The site on tropinesterase asked a binder to handle two kinds of chemistry at once. Acidic loops and several arginines lay beside a patch of aromatic and aliphatic side chains, and covering such a surface means displacing water from charged groups as well as greasy ones.

The binder was a nanobody, and each trial made substitutions in the best design so far, called the baseline. All structures and outcomes came from a structure prediction model, and binding was never measured.

Target sequence: MPTPMIHFMREFFMVGGRKLSYLDFGGPGEPLLALHGHYNEASAFAPLAGALAPRWRVIALDQRGHGESDRAPGYERDDYVADVLALHRHLGVGPVPVLGHSLGGVNAYQFAARHPDEVSGLIVEDIGAVVDCDWSFTTRLPRTAPSRGALSRALGAAAPYLECSFRQSDRGWGFSFGIEDTVASQKALCGDHWDDWTALSCPALLVRGTRSDELTAGHARDMVARGGRRTRLVELPAGHVVHHDAPERFAAEVMAFLSGP

Starting nanobody: EVQLVESGGGLVQPGGSLRLSCAASGFIFSFRSMSWVRQAPGKGLEWIGRIDNEGTTDYNPSLKSLVTISRDNSKNTLYLQMNSLRAEDTATYYCARIFTIFGGTLDIWGQGTTVTVSS

Backbone model:
């Protein structure tokens, strides 16, 4: 399926001497912040932005070390949360919904827990309150290939999920992110985050891909139970990247959550 | 460190049965889908089946009448029960952890345990 061309403005802001990038998909709607997972970037949310328009204006952050944002010496939990806060301050908006996938999901609920006055609603895509997936094996991924097609073939089944991050350079085709940076980032992400999850005070939508091991059905039920009466769970026929595997259903569930109680 | 250690292989008579075990450590076993794969001498890898974190199984159609995969999450152990063994079931048997982020690619393998079916 080809990715449609969605109008957006690429913008930048400074955090501690580092330049971060975000995409503002525009329109007259209320702002919603979107946070991607490892190996992805803000542009991965273009289909969602189109589906939520004109009611919602998606603003998607290229998180540190991804997309067009600067790399950083650190990829700790506090680093990511500080970046989200800095974006929120830069935009000068009031409380907004925050949507996050995987890494971005943990960043989103940690931000909401630590800055509850800034978040009006939370969508967490396919990640748990306990994260346990060491990514050291990903150092086996190719760094470059002589063509876009060759990079795609070398990645096999993973290619569709990484295509937004493909970049051409003098050395051929590679990625906008550093593999070693993401291994360090994922290592810091692993652990028990129940304190942040149970501290949430805003409505939350947890979205699980039924084919994903990154958020098991049992763990998702535990998150709903501990998240209380304002937490909802939806399960969609998808793998870990639900917004890629089931884009129309994902957008419909997000829109329904944002439109109601 | 992630480790998978298979055991229970050995010599067995045709028609016999054998249960293989795979001890897992270094990750939350109950979060992960697991798989069994085998390699007969001089042959390529053959997928046997998988079991998800809740116990739902899916088998290679050519083997499903001969094998049963189970797991004990309290013991971090994966099992392969094989019945009515034949000479062609002689192989090294591996357990593997499935990495589902990228479409179910197997990522960590055990060292294998060898089963020899010989009359």

Residues are numbered sequentially along each chain, not by an antibody scheme.

## Trial 1: Position 31

The first substitution was phenylalanine 31 to serine in CDR1, the first binding loop, where the ring had rested against the target's Val130 and Thr216. By the model, the variant was less likely to bind. It could not be placed reliably, perhaps because serine offered too little nonpolar surface.

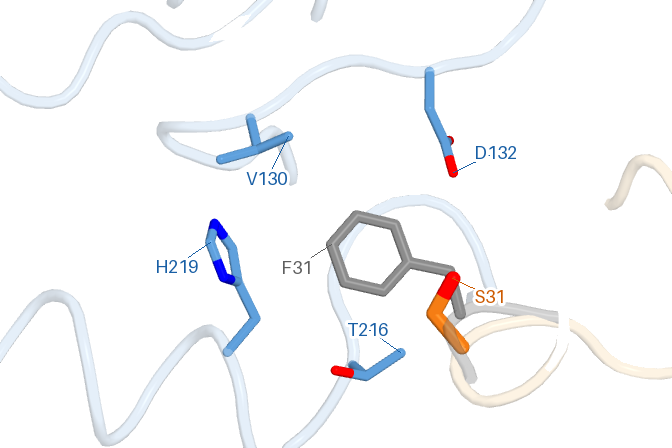
Phenylalanine 31 (gray) to serine (orange), with the target's Val130, Asp132, Thr216 and His219 in blue. Here and below, any dashes link polar atoms that lie close in one sampled model; the description keeps to bonds found in a majority of the models.

## Trial 2: Position 54

Changing glutamate 54 to tyrosine replaced a CDR2 residue that formed a salt bridge with the target's Arg221. The model made binding far less likely and gave no dependable pose. Losing the charge pair was the probable cause.

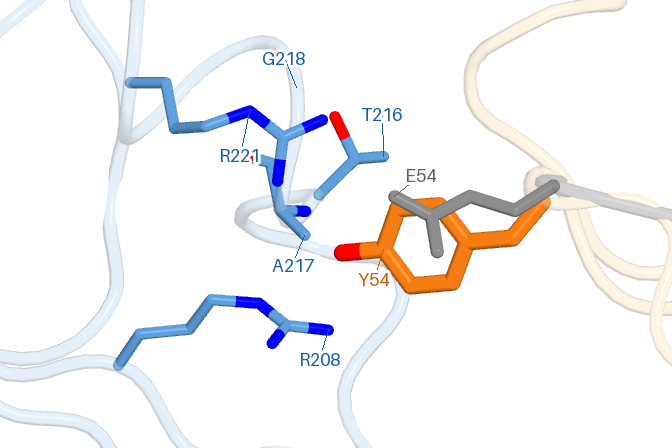
Glutamate 54 to tyrosine, laid onto the earlier design's pose, near the target's Arg208 and Arg221.

## Trial 3: Position 32

Next came arginine 32 to leucine in CDR1. On the target, the arginine had paired with Glu214, touched Cys133 and hydrogen-bonded to the Asp132 backbone. This variant was far less likely to bind, by the model. Its placement was uncertain, but leucine presumably had little to offer these acidic loops.

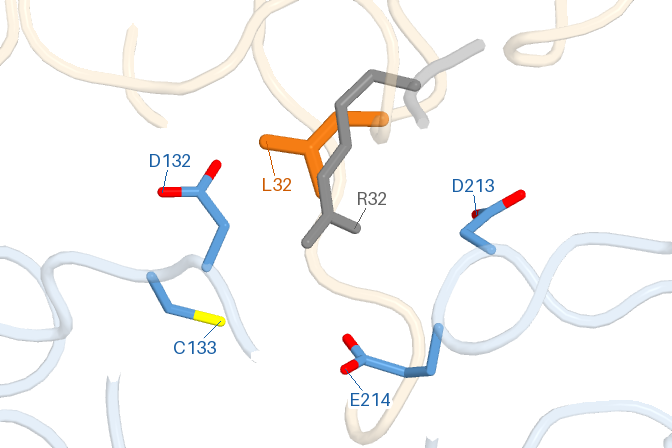
Arginine 32 to leucine, with the target's Asp132, Cys133 and Glu214.

## Trial 4: Position 53

Substituting asparagine 53 to serine shortened a CDR2 side chain that lay against the target's Thr216. The model rated the variant far more likely to bind, and it became the baseline. Serine only grazed Thr216, while the binder's Phe31 gained contact with the target's His219 and the binder's Arg32 lost its earlier contacts. A smaller residue may have let the neighboring loops settle differently.

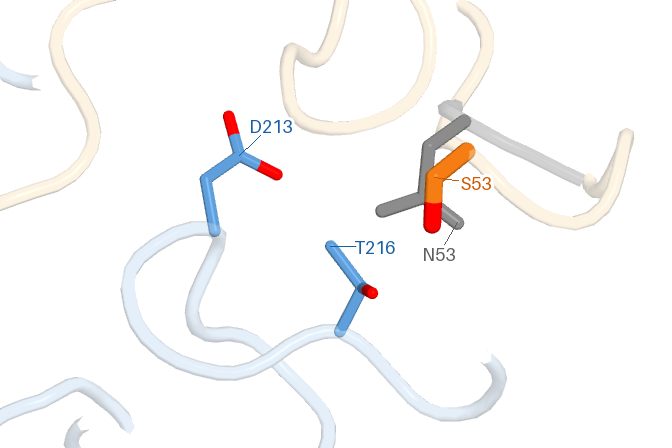
Asparagine 53 to serine, beside the target's Asp213 and Thr216.

## Trial 5: Positions 99, 101 and 102

Three CDR3 substitutions came together: phenylalanine 99 to asparagine, isoleucine 101 to tyrosine and phenylalanine 102 to tyrosine. On the target, the first residue had touched Cys133, Trp135 and Phe137; the second Trp135, Glu214 and His240; and the third Tyr39, Trp135, Ala158, Tyr161, Leu162 and Val241. Binding became more likely by the model, and all three were carried forward.

Asn99 merely brushed the target's Ser136. Both tyrosines left the target's Trp135 but kept their other partners, with Tyr101 adding the target's Tyr39 and Tyr102 its Phe137. The binder's Arg32 now paired with the target's Asp132, Asp134 and Glu214. Tyrosines may have suited this partly polar, partly aromatic surface, though no single substitution could take the credit.

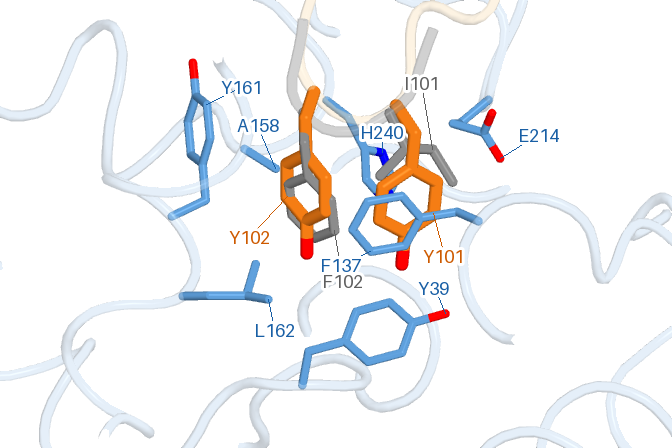
Isoleucine 101 and phenylalanine 102 to tyrosine, with the target's Tyr39, Phe137, Tyr161 and His240.

## Trial 6: Positions 28, 31 and 53

This trial combined isoleucine 28 to threonine, phenylalanine 31 to serine and serine 53 to glycine. Ile28 had held the target's Asp132 through packing and a backbone hydrogen bond. Phe31 had covered the target's Val130, Thr216 and His219, with Ser53 also against Thr216. By the model, the combination was far less likely to bind.

Thr28 and Gly53 made no lasting contact, and Ser31 only skimmed the target's Asp213 and Thr216. Lost packing probably outweighed gains elsewhere, though the three effects were inseparable.

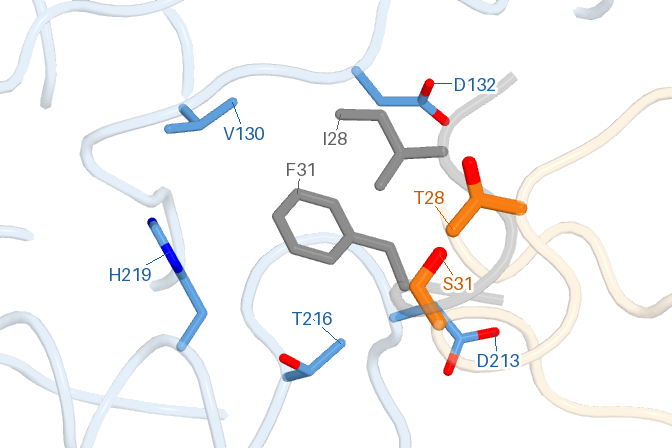
Phenylalanine 31 to serine and isoleucine 28 to threonine, near the target's Val130, Asp132 and Thr216.

## Trial 7: Position 33

Serine 33 to arginine altered a CDR1 residue whose backbone and side chain both hydrogen-bonded to the target's Asp213. The modelled likelihood of binding stayed about level, so the baseline stood. Arginine formed a salt bridge with Asp213 and bonded to the target's backbone at Thr210 and Arg211. Its closeness to the target's positive Arg208, along with contacts lost elsewhere, may have cancelled those gains.

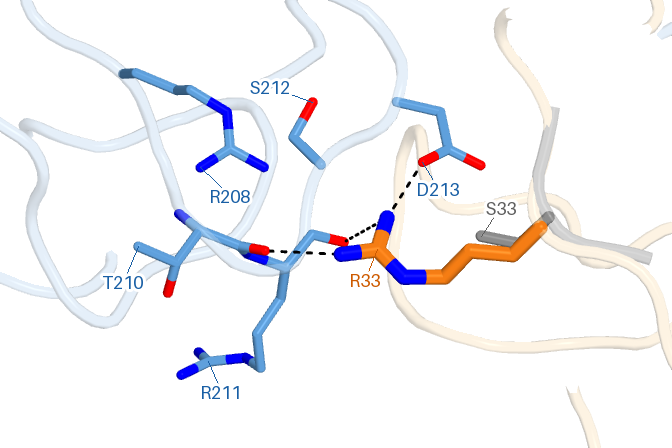
Serine 33 to arginine, with the target's Arg208, Thr210, Arg211 and Asp213.

## Trial 8: Position 100

In CDR3, threonine 100 to tyrosine replaced a residue that sat against the target's Ser212 and Asp213 and hydrogen-bonded to the latter's backbone. The model judged binding far less likely. Tyrosine still touched Asp213 but lacked the hydrogen bond, and the binder's Tyr101 and Tyr102 lost the target's Glu214 and Tyr39, respectively. The bulky ring probably displaced the loop.

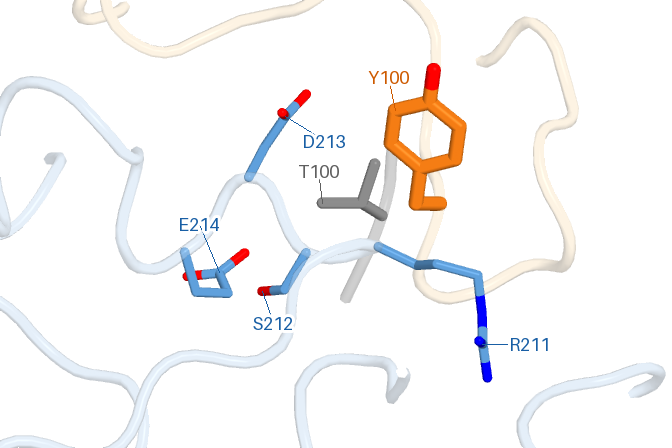
Threonine 100 to tyrosine, beside the target's Ser212, Asp213 and Glu214.

## Trial 9: Position 54 again

Glutamate 54 to tyrosine returned on the newer baseline, where glutamate touched the target's Ala217, bonded to the Gly218 backbone and paired with Arg221. The variant was far less likely to bind, by the model, and found no reliable pose. As before, a neutral ring seemed a poor substitute for the carboxylate.

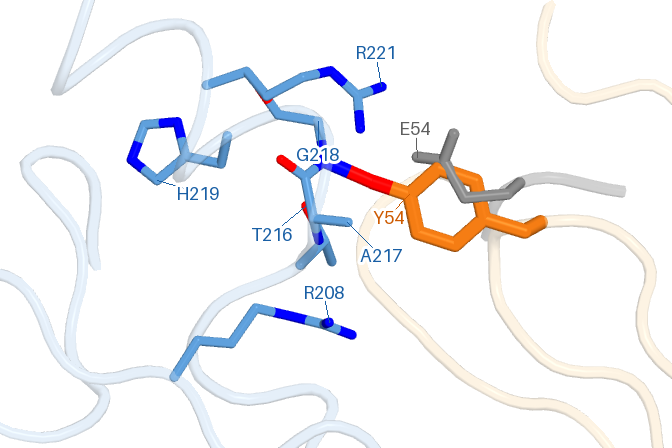
Glutamate 54 to tyrosine, with the target's Ala217, Gly218 and Arg221.

## Trial 10: Position 27

Phenylalanine 27 to tyrosine added a hydroxyl to a CDR1 ring that lightly touched the target's Asp132. By the model, the variant was about as likely to bind, and it was not kept. Tyrosine made the same glancing contact, suggesting a peripheral position.

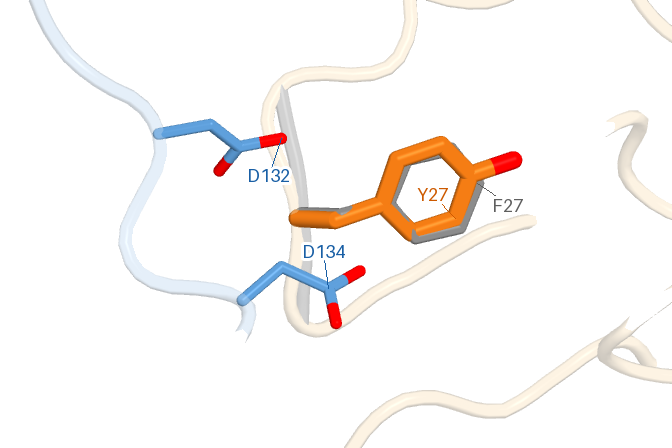
Phenylalanine 27 to tyrosine, near the target's Asp132 and Asp134.

## Trial 11: Position 107

Aspartate 107 to asparagine removed a CDR3 negative charge that lay close to the target's likewise negative Asp134. Binding was less likely, by the model. Asn107 gained a backbone hydrogen bond to the target's Arg140, but the binder's Arg32 lost its bridge to Asp134, and the binder's Glu54 left the target's Ala217. Those shifts may have cost more than relieving the repulsion saved.

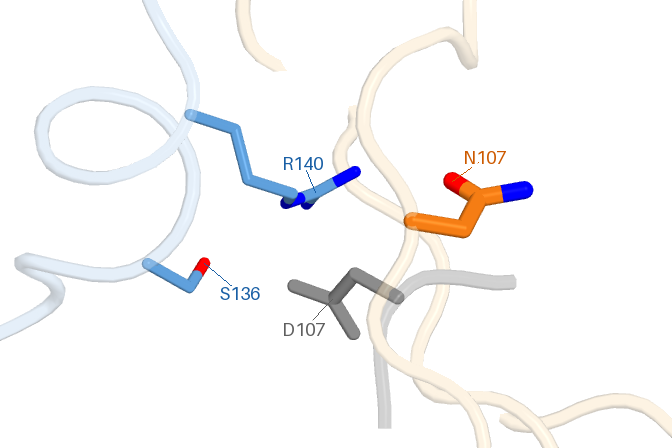
Aspartate 107 to asparagine, with the target's Ser136 and Arg140.

## Trial 12: Position 32 again

Arginine 32 to glycine removed a side chain that bridged to the target's Asp132, Asp134 and Glu214. The model found this variant far less likely to bind and could not position it with confidence. The acidic cluster had probably lost its main countercharge.

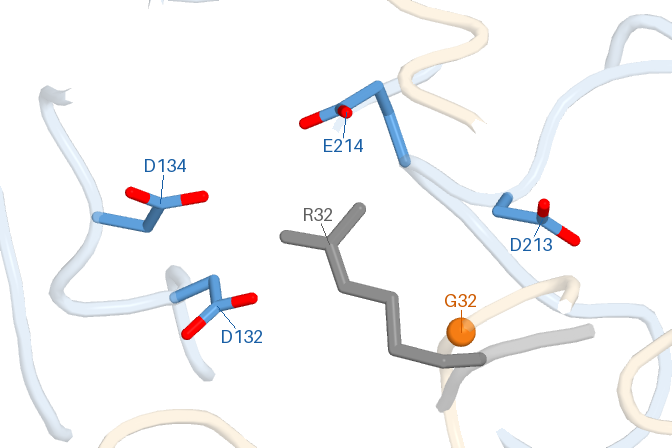
Arginine 32 to glycine, with the target's Asp132, Asp134 and Glu214.

## Trial 13: Position 53 again

Serine 53 to tyrosine enlarged the residue resting on the target's Thr216. Binding became far less likely, by the model. Tyrosine gained hydrogen bonds to the target's Arg208 and Ala217 backbone, yet the binder's Phe31 lost the target's Val130 and His219. Together with trial 4, this suggested that bulk here kept Phe31 from seating fully.

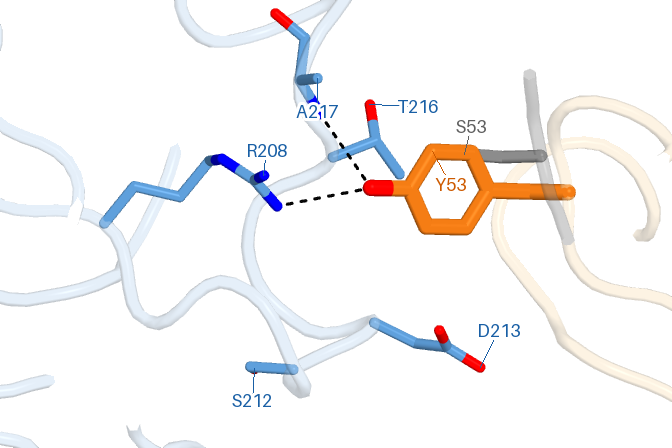
Serine 53 to tyrosine, among the target's Arg208, Asp213, Thr216 and Ala217.

## Trial 14: Positions 27, 31 and 102

Phenylalanine 27 to tyrosine was joined by phenylalanine 31 to histidine and tyrosine 102 to isoleucine. On the target, the old residues had respectively grazed Asp132, covered Val130, Thr216 and His219, and lain against the patch around Tyr161. By the model, the variant was less likely to bind.

His31 hardly reached the target, and Ile102 fell short of the target's Tyr161, Leu162 and Val241. Since the change at position 27 had been neutral alone, either or both of the others probably mattered more.

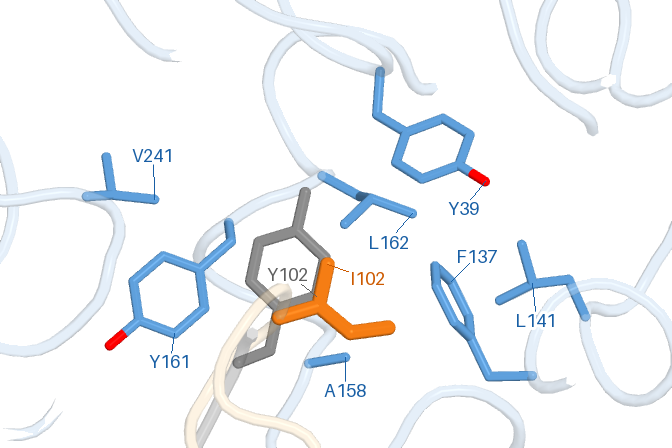
Tyrosine 102 to isoleucine, with the target's Tyr39, Phe137, Tyr161, Leu162 and Val241.

## Trial 15: Position 104

Glycine 104 to proline changed a CDR3 residue with no persistent target contact. The variant was more likely to bind, by the model, and became the baseline. Proline made no lasting contact either, so the contacts did not explain the gain. It may have stiffened the loop in a useful shape.

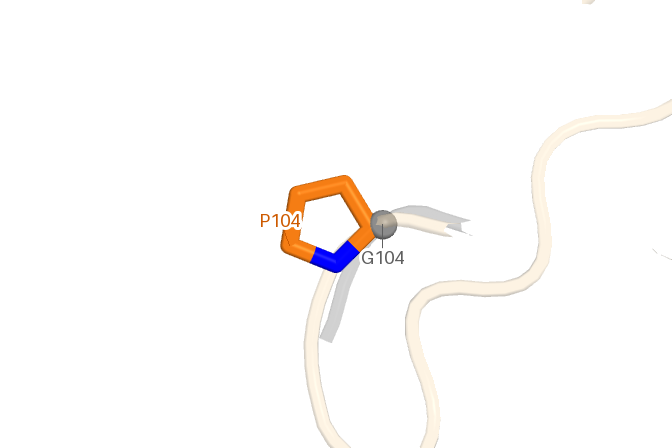
Glycine 104 to proline, with no target residue close enough to draw.

## Trial 16: Position 31 again

Phenylalanine 31 to histidine was now tried alone, replacing the ring against the target's Val130, Thr216 and His219. The model rated binding far less likely. Histidine only brushed the target's Asp213 and Thr216, while the binder's Ile28 and Arg32 both lost the target's Asp132. The more polar ring apparently could not keep CDR1 seated.

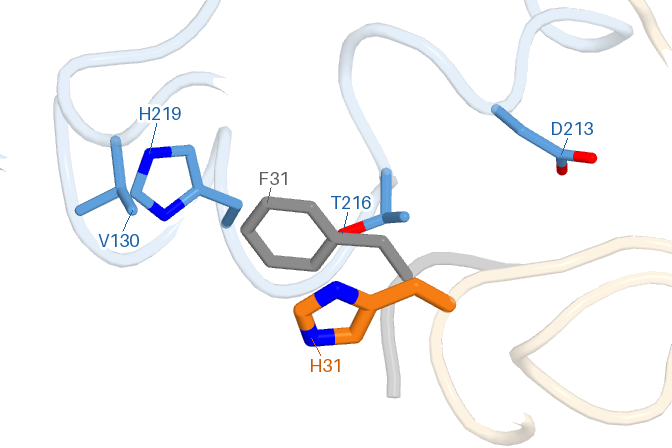
Phenylalanine 31 to histidine, near the target's Val130, Thr216 and His219.

## What the predictions favored

The best design came from trial 15 and was far more likely to bind than the start, by the model. It carried asparagine 53 to serine, phenylalanine 99 to asparagine, isoleucine 101 to tyrosine, phenylalanine 102 to tyrosine and glycine 104 to proline.

Final nanobody: EVQLVESGGGLVQPGGSLRLSCAASGFIFSFRSMSWVRQAPGKGLEWIGRIDSEGTTDYNPSLKSLVTISRDNSKNTLYLQMNSLRAEDTATYYCARINTYYGPTLDIWGQGTTVTVSS

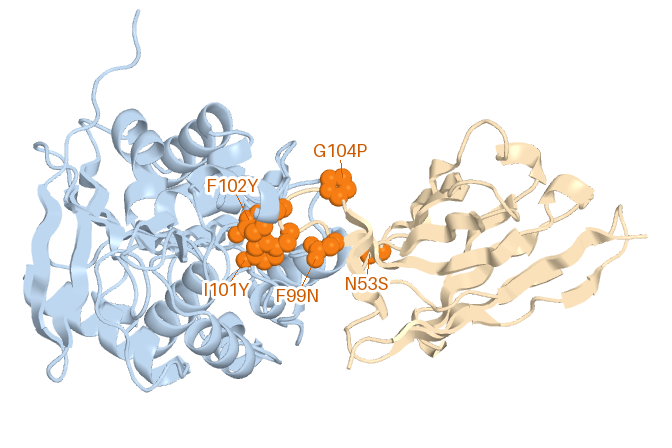
The final complex, with the target pale blue, the binder pale orange and side chains that differ from the start as orange spheres.

The predictions favored two charged anchors on the binder: positive Arg32 facing the target's Asp132 and Glu214, and negative Glu54 facing its Arg221. They also favored a nonpolar ring at binder position 31, against the target's Val130, Thr216 and His219. In CDR3, tyrosines at 101 and 102 covered the target's aromatic patch, though their benefit appeared only in combination with Asn99, and proline suited position 104.

Small polar residues did best at binder positions 53 and 100, while positions 27 and 33 tolerated the substitutions tried. The changes to avoid, by the model, were removing either charged anchor, making position 31 smaller or more polar, putting a bulky ring at 53 or 100, and neutralizing Asp107 to asparagine. New contacts at one position often failed to help when its neighbors lost theirs.